# Fitting a helical minibinder to an A-factor receptor protein

This site poses a problem of mixed chemistry. Prolines, a leucine and tyrosine rings offer nonpolar surface, but threonines, asparagines, a lysine and exposed backbone lie right beside them. A binder has to cover the first kind of surface without stranding the polar groups of the second.

The target is an A-factor receptor protein from Alphaproteobacteria: MTDPSIDLEPKNKPRQKRAIETYERVLDVAARLLEDEGVERISTNLIAEKADVTPPTLYRYFPNKYAVLRALGDRLMQEQNEVFERFLTDAGDSIEAQIDGTYENLMETLRVTEQHPGGLSIMRALRAVPTLQQVRLASHHQVTDEWVEHLSTLLPNIPKPELWIKARLTVDIGYAAIEMAMEEQELASETVLREATTAITAYWQQIISSSK

The starting minibinder has 68 residues: MAGEYEDLPDEDQDEVFRLVYARLDEITDRLLAAGRPEAALGLVDDDPIRRRIFEETYEEVAAAARRR

Predicted complex (target, then binder):
């Protein structure tokens, strides 16, 4: 009668050291399978097998492969958003420092993505898999909302809804450039991200000039 | 009202969950292929459909175990 995952749905991730290690191993296995096989060739039983966990144990955390992929996407985007949040903190109340730091922000976000198991494949799944698109959009909205709170104090002549669109677009431009840098293996990542920096910087310098 | 699946031998418990996973994956994949992501998302978050699949699967495995 009772679905065990309902009673065990975590309000928080596992807190015990061994359970945390198993949970993370499942995510790392899923990332590898996503990279090697693609979403449509993954099964939840295959994840359990490759992670060396029994199906009942895995079901305590995840009802199916899409729940695993959702948690995986959340992990990657949290690491990416932490880069952006640190960047905003370091720049403080200086919009010039935010603009000047664009390249470093993009490069560190690329580094985090490259170091995450299956990073590019996860980014692609977050865009292409309909049940995961909401996760991506929610994460981008969170970063955009935080950035707009800072920008609205620095650019008070621009209404928040207008700032939101500009910031939201900039987030997508940044991720498109990161994806290009990872996909175009014959191009230096630095070259791609410097071009993206030029575009983003020009856009914001024009915004600032126009707001005066 | 507890874990009737817990009364089964370990191998049958594993079989229940293995079958549940295969059935949930199959249905979710079909819903996504049909362009119905809201219905597929419901299977991730929606307890009634998952609960029914689990209960039916448990009864199937338990019946097979009783014949042994």
């Amino acid at each position: 009668m009772t679905d065990p995952s309902i009673d065990l749905e975590p309000k928080n991730k596992p807190r015990q050291k061994r359970a945390i290690e198993t949970y993370e191993r499942v995510l790392d296995v899923a990332a590898r399978l996503l990279e090697d096989e693609g979403v449509e060739r993954i099964s939840t039983n295959l994840i359990a097998e490759k992670a060396d966990v029994t199906p009942p144990t895995l079901y305590r955390y995840f009802p199916n492969k899409y729940a695993v992929l959702r948690a995986l996407g959340d992990r990657l985007m949290q690491e990416q958003n932490e880069v952006f949040e640190r960047f905003l903190t370091d720049a403080g109340d200086s919009i010039e420092a935010q603009i000047d730091g664009t390249y470093e922000n993009l490069m560190e976000t690329l580094r985090v993505t490259e170091q995450h198991p299956g990073g590019l494949s996860i980014m692609r799944a977050l865009r292409a898999v309909p049940t995961l698109q909401q996760v991506r959009l929610a994460s981008h909205h969170q970063v955009t909302d935080e950035w707009v709170e800072h920008l609205s104090t620095l650019l008070p002549n621009i209404p928040k809804p207008e700032l939101w669109i500009k910031a939201r677009l900039t987030v997508d431009i940044g991720y498109a450039a990161i994806e290009m840098a990872m996909e175009e293996q014959e191009l230096a990542s630095e070259t791609v991200l410097r071009e993206a920096t030029t575009a983003i910087t020009a856009y914001w310098q024009q915004i600032i000039s126009s707001s005066k | 009202m507890a874990g009737e699946y817990e009364d089964l031998p370990d191998e049958d418990q594993d079989e229940v969950f293995r079958l549940v996973y295969a059935r949930l994956d199959e249905i979710t994949d079909r819903l996504l292929a049909a362009g119905r992501p809201e219905a597929a998302l419901g299977l991730v978050d929606d307890d009634p459909i998952r609960r029914r699949i689990f209960e039916e699967t448990y009864e199937e495995v338990a019946a097979a175990a009783r014949r042994r």

All structures here are models, and all outcomes are computed from them rather than measured. Each step makes one or more replacements in the incumbent, the best design so far, and only a predicted gain is carried forward.

## Helix 3 and its neighbours

Step 1: what does R50→E do to the binder?

Result: a large predicted loss. R50 forms a salt bridge with target D3, hydrogen-bonds to target S5 and rests against target P63. The variant cannot be placed reliably, perhaps because glutamate brings a negative charge toward D3.

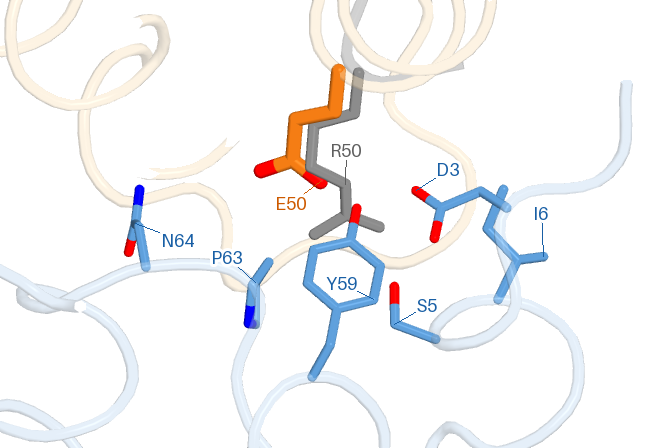
R50→E overlaid on the earlier pose near D3, S5 and P63, with the old side chain gray, the new one orange and target residues blue. Each close-up shows one of several predicted models, with close polar atoms joined by dashes; the text goes by what most predictions agree on, which may be fewer bonds.

Step 2: how does R50→T fare?

Result: a predicted gain, making this the incumbent. Threonine gives up arginine's contacts and only grazes target Y59, while the binder loses its hold on the target's N-terminus. However, binder D45 and F54 now meet Y59, D45 with a hydrogen bond, which may explain the benefit.

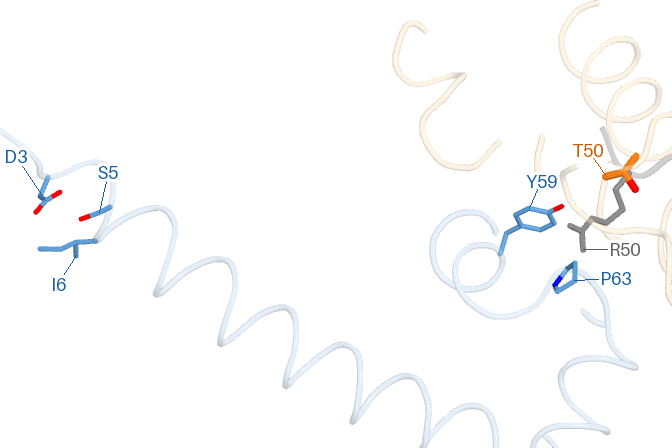
R50→T with target D3, S5, Y59 and P63.

Step 3: what happens with F54→A?

Result: the predicted loss is large. F54 lies against target Y59, whereas alanine keeps no lasting contact. A methyl group is probably too short to cover that ring.

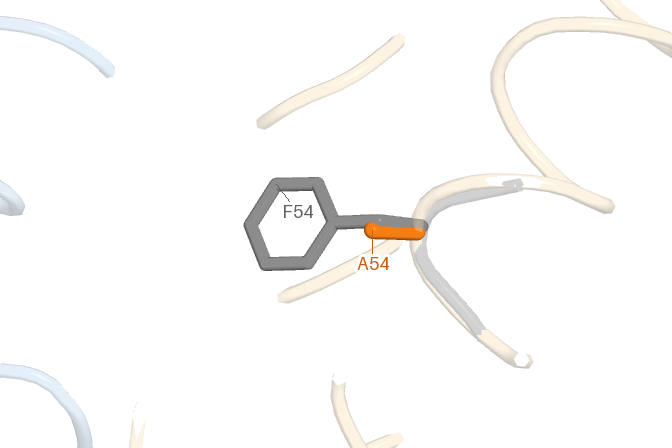
F54→A, with the old binder overlaid on the new pose and no target residue near enough to draw.

Step 4: what about L24→W with F54→W?

Result: a predicted loss. L24 skims target Y59 and P63, while W24 reaches target N64. W54 keeps the contact with Y59 and adds a hydrogen bond, but binder D45 no longer nestles against that ring. Crowding by either tryptophan is possible.

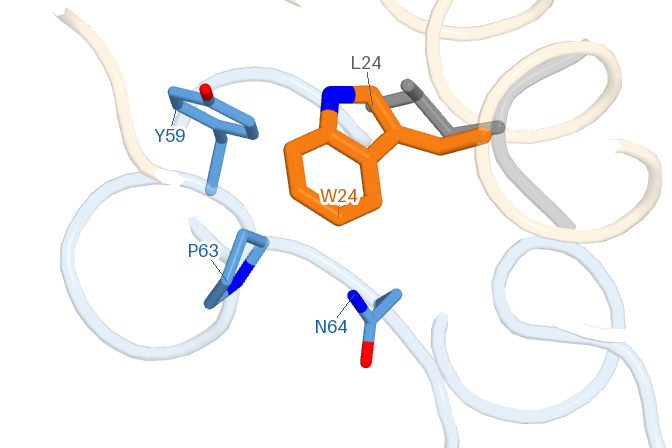
L24→W with target Y59, P63 and N64.

## Helix 1 across the site

Step 5: how do Y21→K, L32→A and F54→L work together?

Result: they bring a large predicted loss. Y21 sits among target T44, N45, P55, L58, Y59 and P63, hydrogen-bonding to nearby backbone. L32 covers target Y66 and T131, and F54 covers Y59. With all three changed, no dependable pose emerges, and the blame cannot be divided.

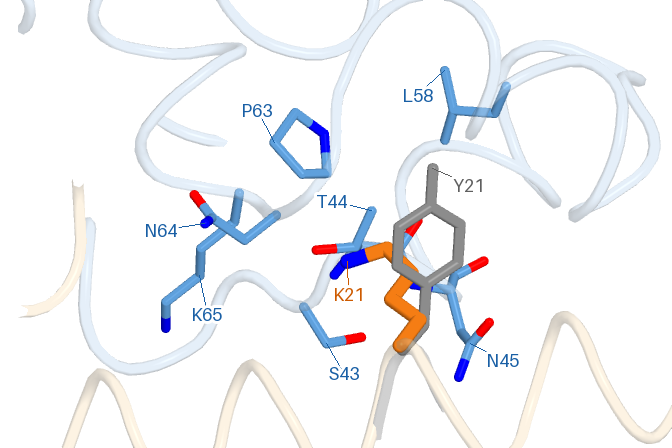
Y21→K overlaid on the earlier pose near target T44, N45, L58 and P63.

Step 6: and Y21→T, L24→R and T50→L?

Result: again a large predicted loss, with the binder's placement uncertain. L24 and T50 touch the target only lightly, so removing the well-enclosed Y21 ring is the likeliest cause, though it is not isolated.

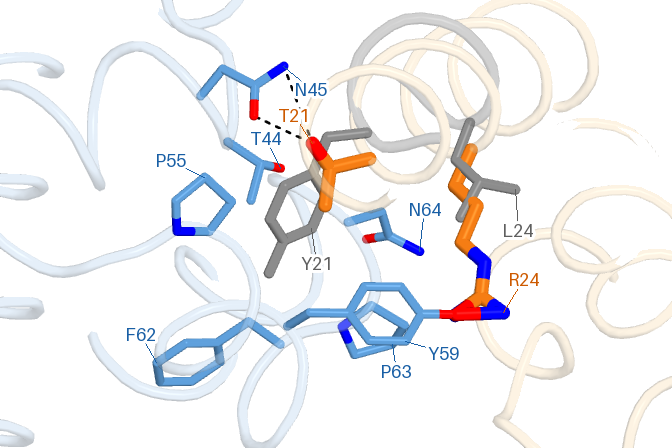
Y21→T and L24→R with target T44, N45, P55, Y59 and P63.

Step 7: what follows from Y21→F, T28→Y and T50→R?

Result: a predicted gain and a new incumbent. F21 fills the same pocket without tyrosine's backbone hydrogen bonds. T28 touched target Y66; Y28 also reaches target K65 and hydrogen-bonds to T131. The restored R50 meets target P63 and the backbone of L8. The binder also repositions, so no single replacement earns the credit.

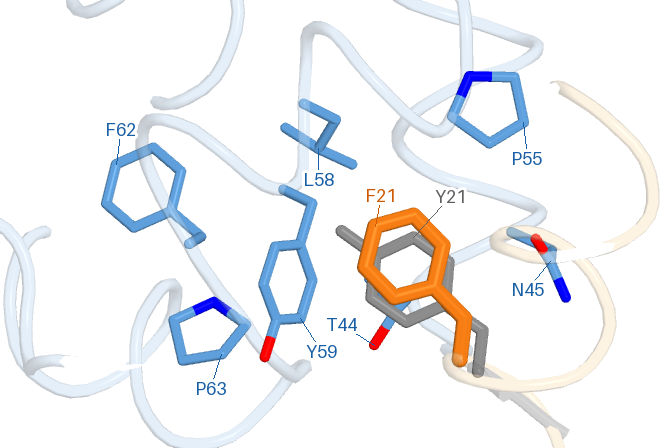
Y21→F near target T44, P55, L58, Y59 and F62, with the old binder overlaid on the new pose.

## Helix 2 beside the target's T131

Step 8: what does A40→H change?

Result: the incumbent advances with a predicted gain. Alanine brushes target T131, and histidine brushes both T131 and Q134. As the binder resettles, its R18 meets target P55 and its L24 meets P63, while Y28 loses its hydrogen bond to T131. The slim contacts of H40 itself do not explain the gain.

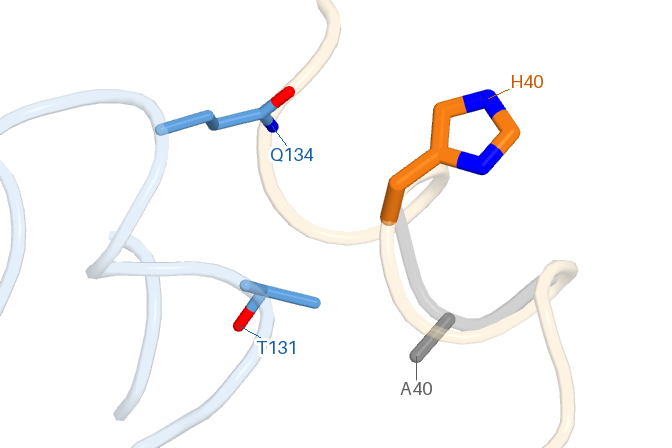
A40→H with target T131 and Q134.

## The pocket around the target's P55 and Y59

Step 9: how does the pair F17→D and F21→Y fare?

Result: a large predicted loss, with no trustworthy pose. F17 covers target P55, P56 and Y59. Tyrosine has already fitted at 21, so suspicion falls on aspartate, a charge facing nonpolar rings.

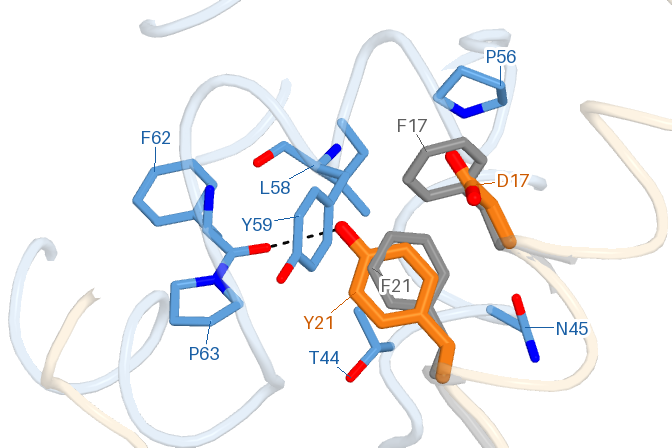
F21→Y and F17→D with target T44, P56, L58 and Y59.

Step 10: what about Q13→N, F21→M and R50→E?

Result: the outcome is a large predicted loss, and the binding mode is unresolved. Q13 has no regular target partner, but F21 fills the pocket and R50 now leans on target Y59 and P63. Either flexible methionine or the glutamate that lost in step 1 could be responsible.

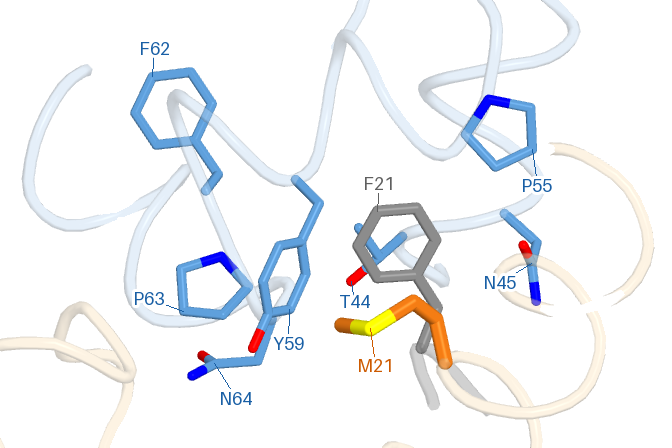
F21→M overlaid on the earlier pose near target T44, P55, Y59 and P63.

Step 11: what comes of F17→Y, F21→R and D29→N?

Result: a large predicted loss, without a credible placement. Arginine brings charge to the pocket, and asparagine cannot keep D29's salt bridge with target K65. Tyrosine at 17 cannot be judged in this company.

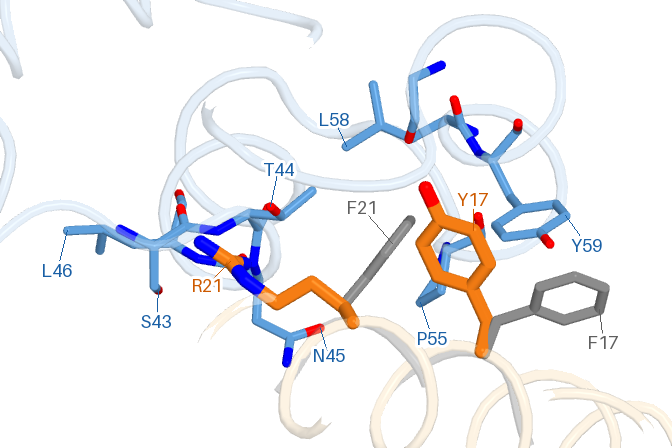
F21→R and F17→Y overlaid on the earlier pose near target T44, P55, L58 and Y59.

Step 12: what does F21→K do alone?

Result: it causes a large predicted loss. One replacement is enough to leave the pose undefined. Lysine presumably cannot match the ring's flat contact with target P55, L58, Y59 and P63, and its charge would be costly to bury.

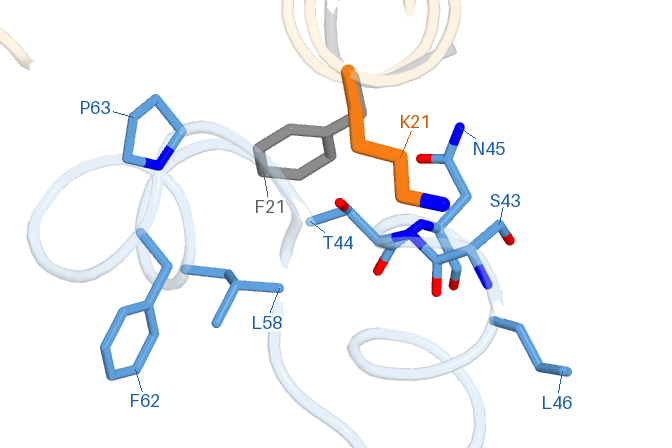
F21→K overlaid on the earlier pose near target T44, N45, L58 and P63.

Step 13: how do F17→I and L32→N fare?

Result: a predicted gain, and both enter the incumbent. Isoleucine covers target P55, P56 and Y59 as phenylalanine did. N32 drops leucine's contact with target P130, stays against Y66 and T131, and hydrogen-bonds to T131's side chain and backbone. Those bonds may help, but neither replacement is tested alone.

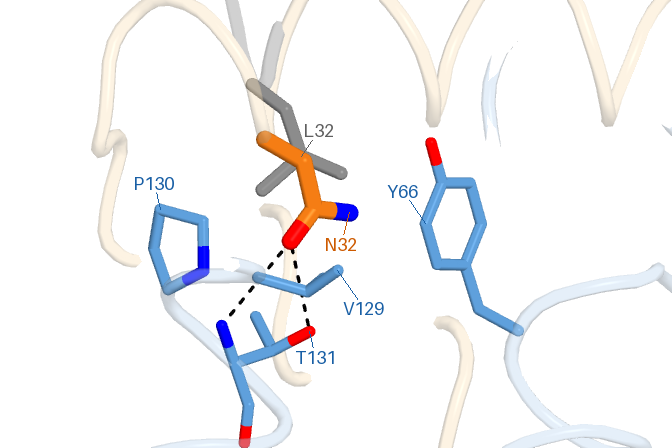
L32→N with target Y66, P130 and T131.

## The target's T44, K65 and the interface rim

Step 14: what happens with D25→E and H40→F?

Result: a large predicted loss, with no reliable arrangement. D25 hydrogen-bonds to target T44's side chain and to the backbone of T44 and K65. Glutamate's extra carbon may spoil that geometry, though replacing H40, beside target T131, could also contribute.

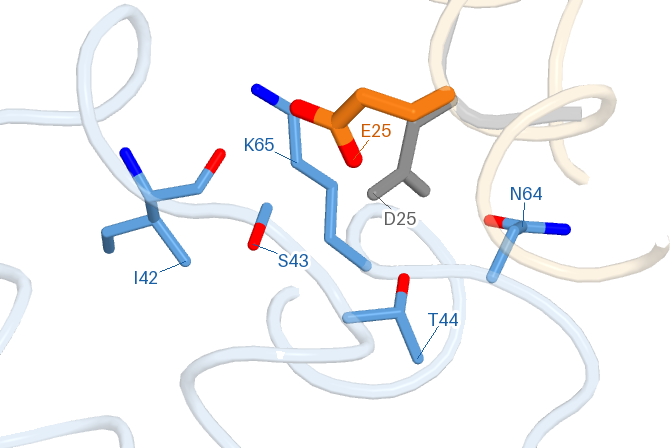
D25→E overlaid on the earlier pose near target S43, T44, N64 and K65.

Step 15: what about Y5→R, F21→Y and R50→Y?

Result: the combination gives a large predicted loss. R5 loses tyrosine's faint touch on target P56, Y21 regains backbone hydrogen bonds, and Y50 hydrogen-bonds to target Y59 while leaving P63. But the binder moves: F54 leaves Y59, L43 leaves target R70, and D25 loses its bond to K65's backbone. These losses may outweigh the new bonds.

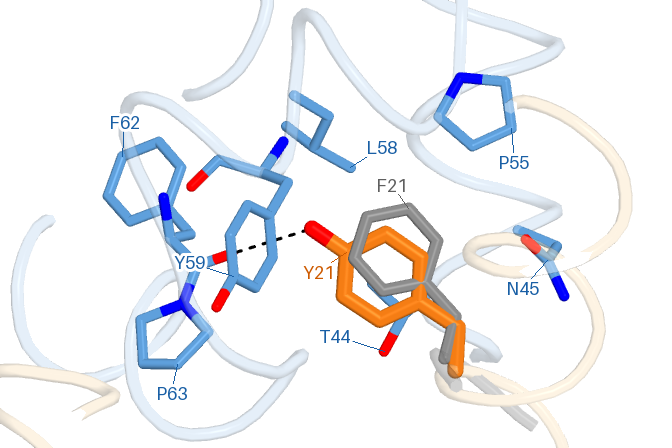
F21→Y with target T44, P55, L58, Y59 and F62.

Step 16: how do D14→E, L24→E and D25→L fare?

Result: a large predicted loss, leaving the pose in doubt. D14 and L24 make only glancing contacts. Leucine cannot make D25's hydrogen bonds to target T44 and K65, a plausible but unisolated cause.

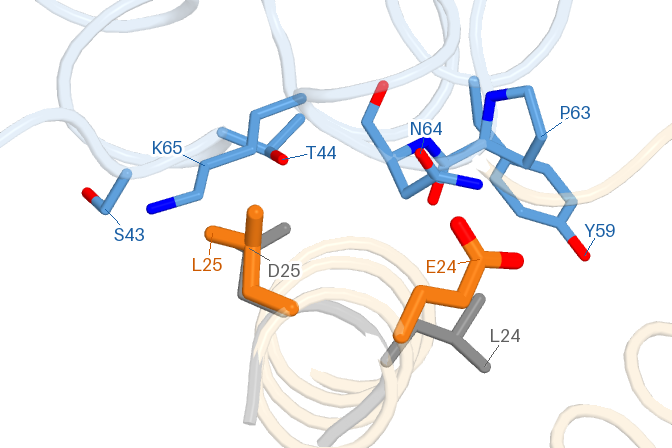
D25→L and L24→E overlaid on the earlier pose near target T44, P63, N64 and K65.

Step 17: what does A39→E do?

Result: a predicted loss. Alanine grazes target T131, while glutamate finds no stable partner. Binder D25 also loses its bond to target K65's backbone, although a few contacts appear elsewhere. The cause is unclear.

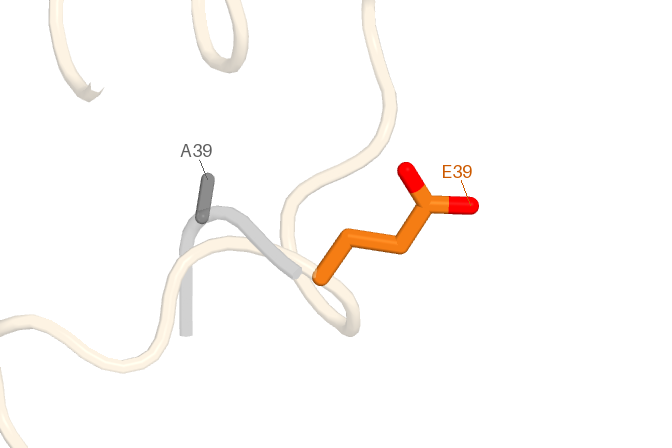
A39→E, with the old binder overlaid on the new pose and no target residue near enough to draw.

## What this target wants

The best design comes from step 13, a large predicted gain over the start with a confidently modelled interface. It carries F17→I, Y21→F, T28→Y, L32→N and A40→H, with arginine back at 50.

Its sequence is: MAGEYEDLPDEDQDEVIRLVFARLDEIYDRLNAAGRPEAHLGLVDDDPIRRRIFEETYEEVAAAARRR

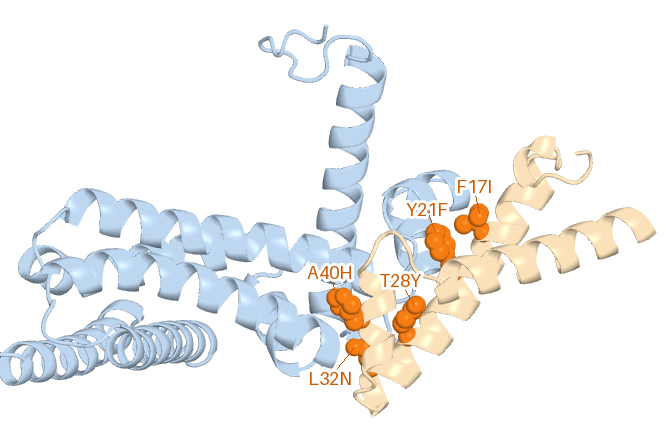
The final complex, with the target pale blue, the binder pale orange and the changed side chains as orange spheres.

The predictions favor an aromatic ring at binder position 21, in the pocket lined by target P55, L58, Y59 and P63. Around it they favor a nonpolar side chain at 17 and phenylalanine at 54, which joins V20 in covering target Y59.

On the polar side, they favor keeping D25 for target T44 and the K65 backbone, and D29 for the K65 salt bridge, although neither is changed alone. Binder Y28, N32 and L43 surround target Y66, with N32 hydrogen-bonding to T131. Histidine is preferred to alanine at 40, and position 50 accepts threonine or arginine depending on context.

The clearest things to avoid are lysine at 21, alanine at 54 and glutamate at 50 or 39, each a predicted loss by itself. Extra hydrogen bonds are no guarantee of a predicted gain when existing contacts give way.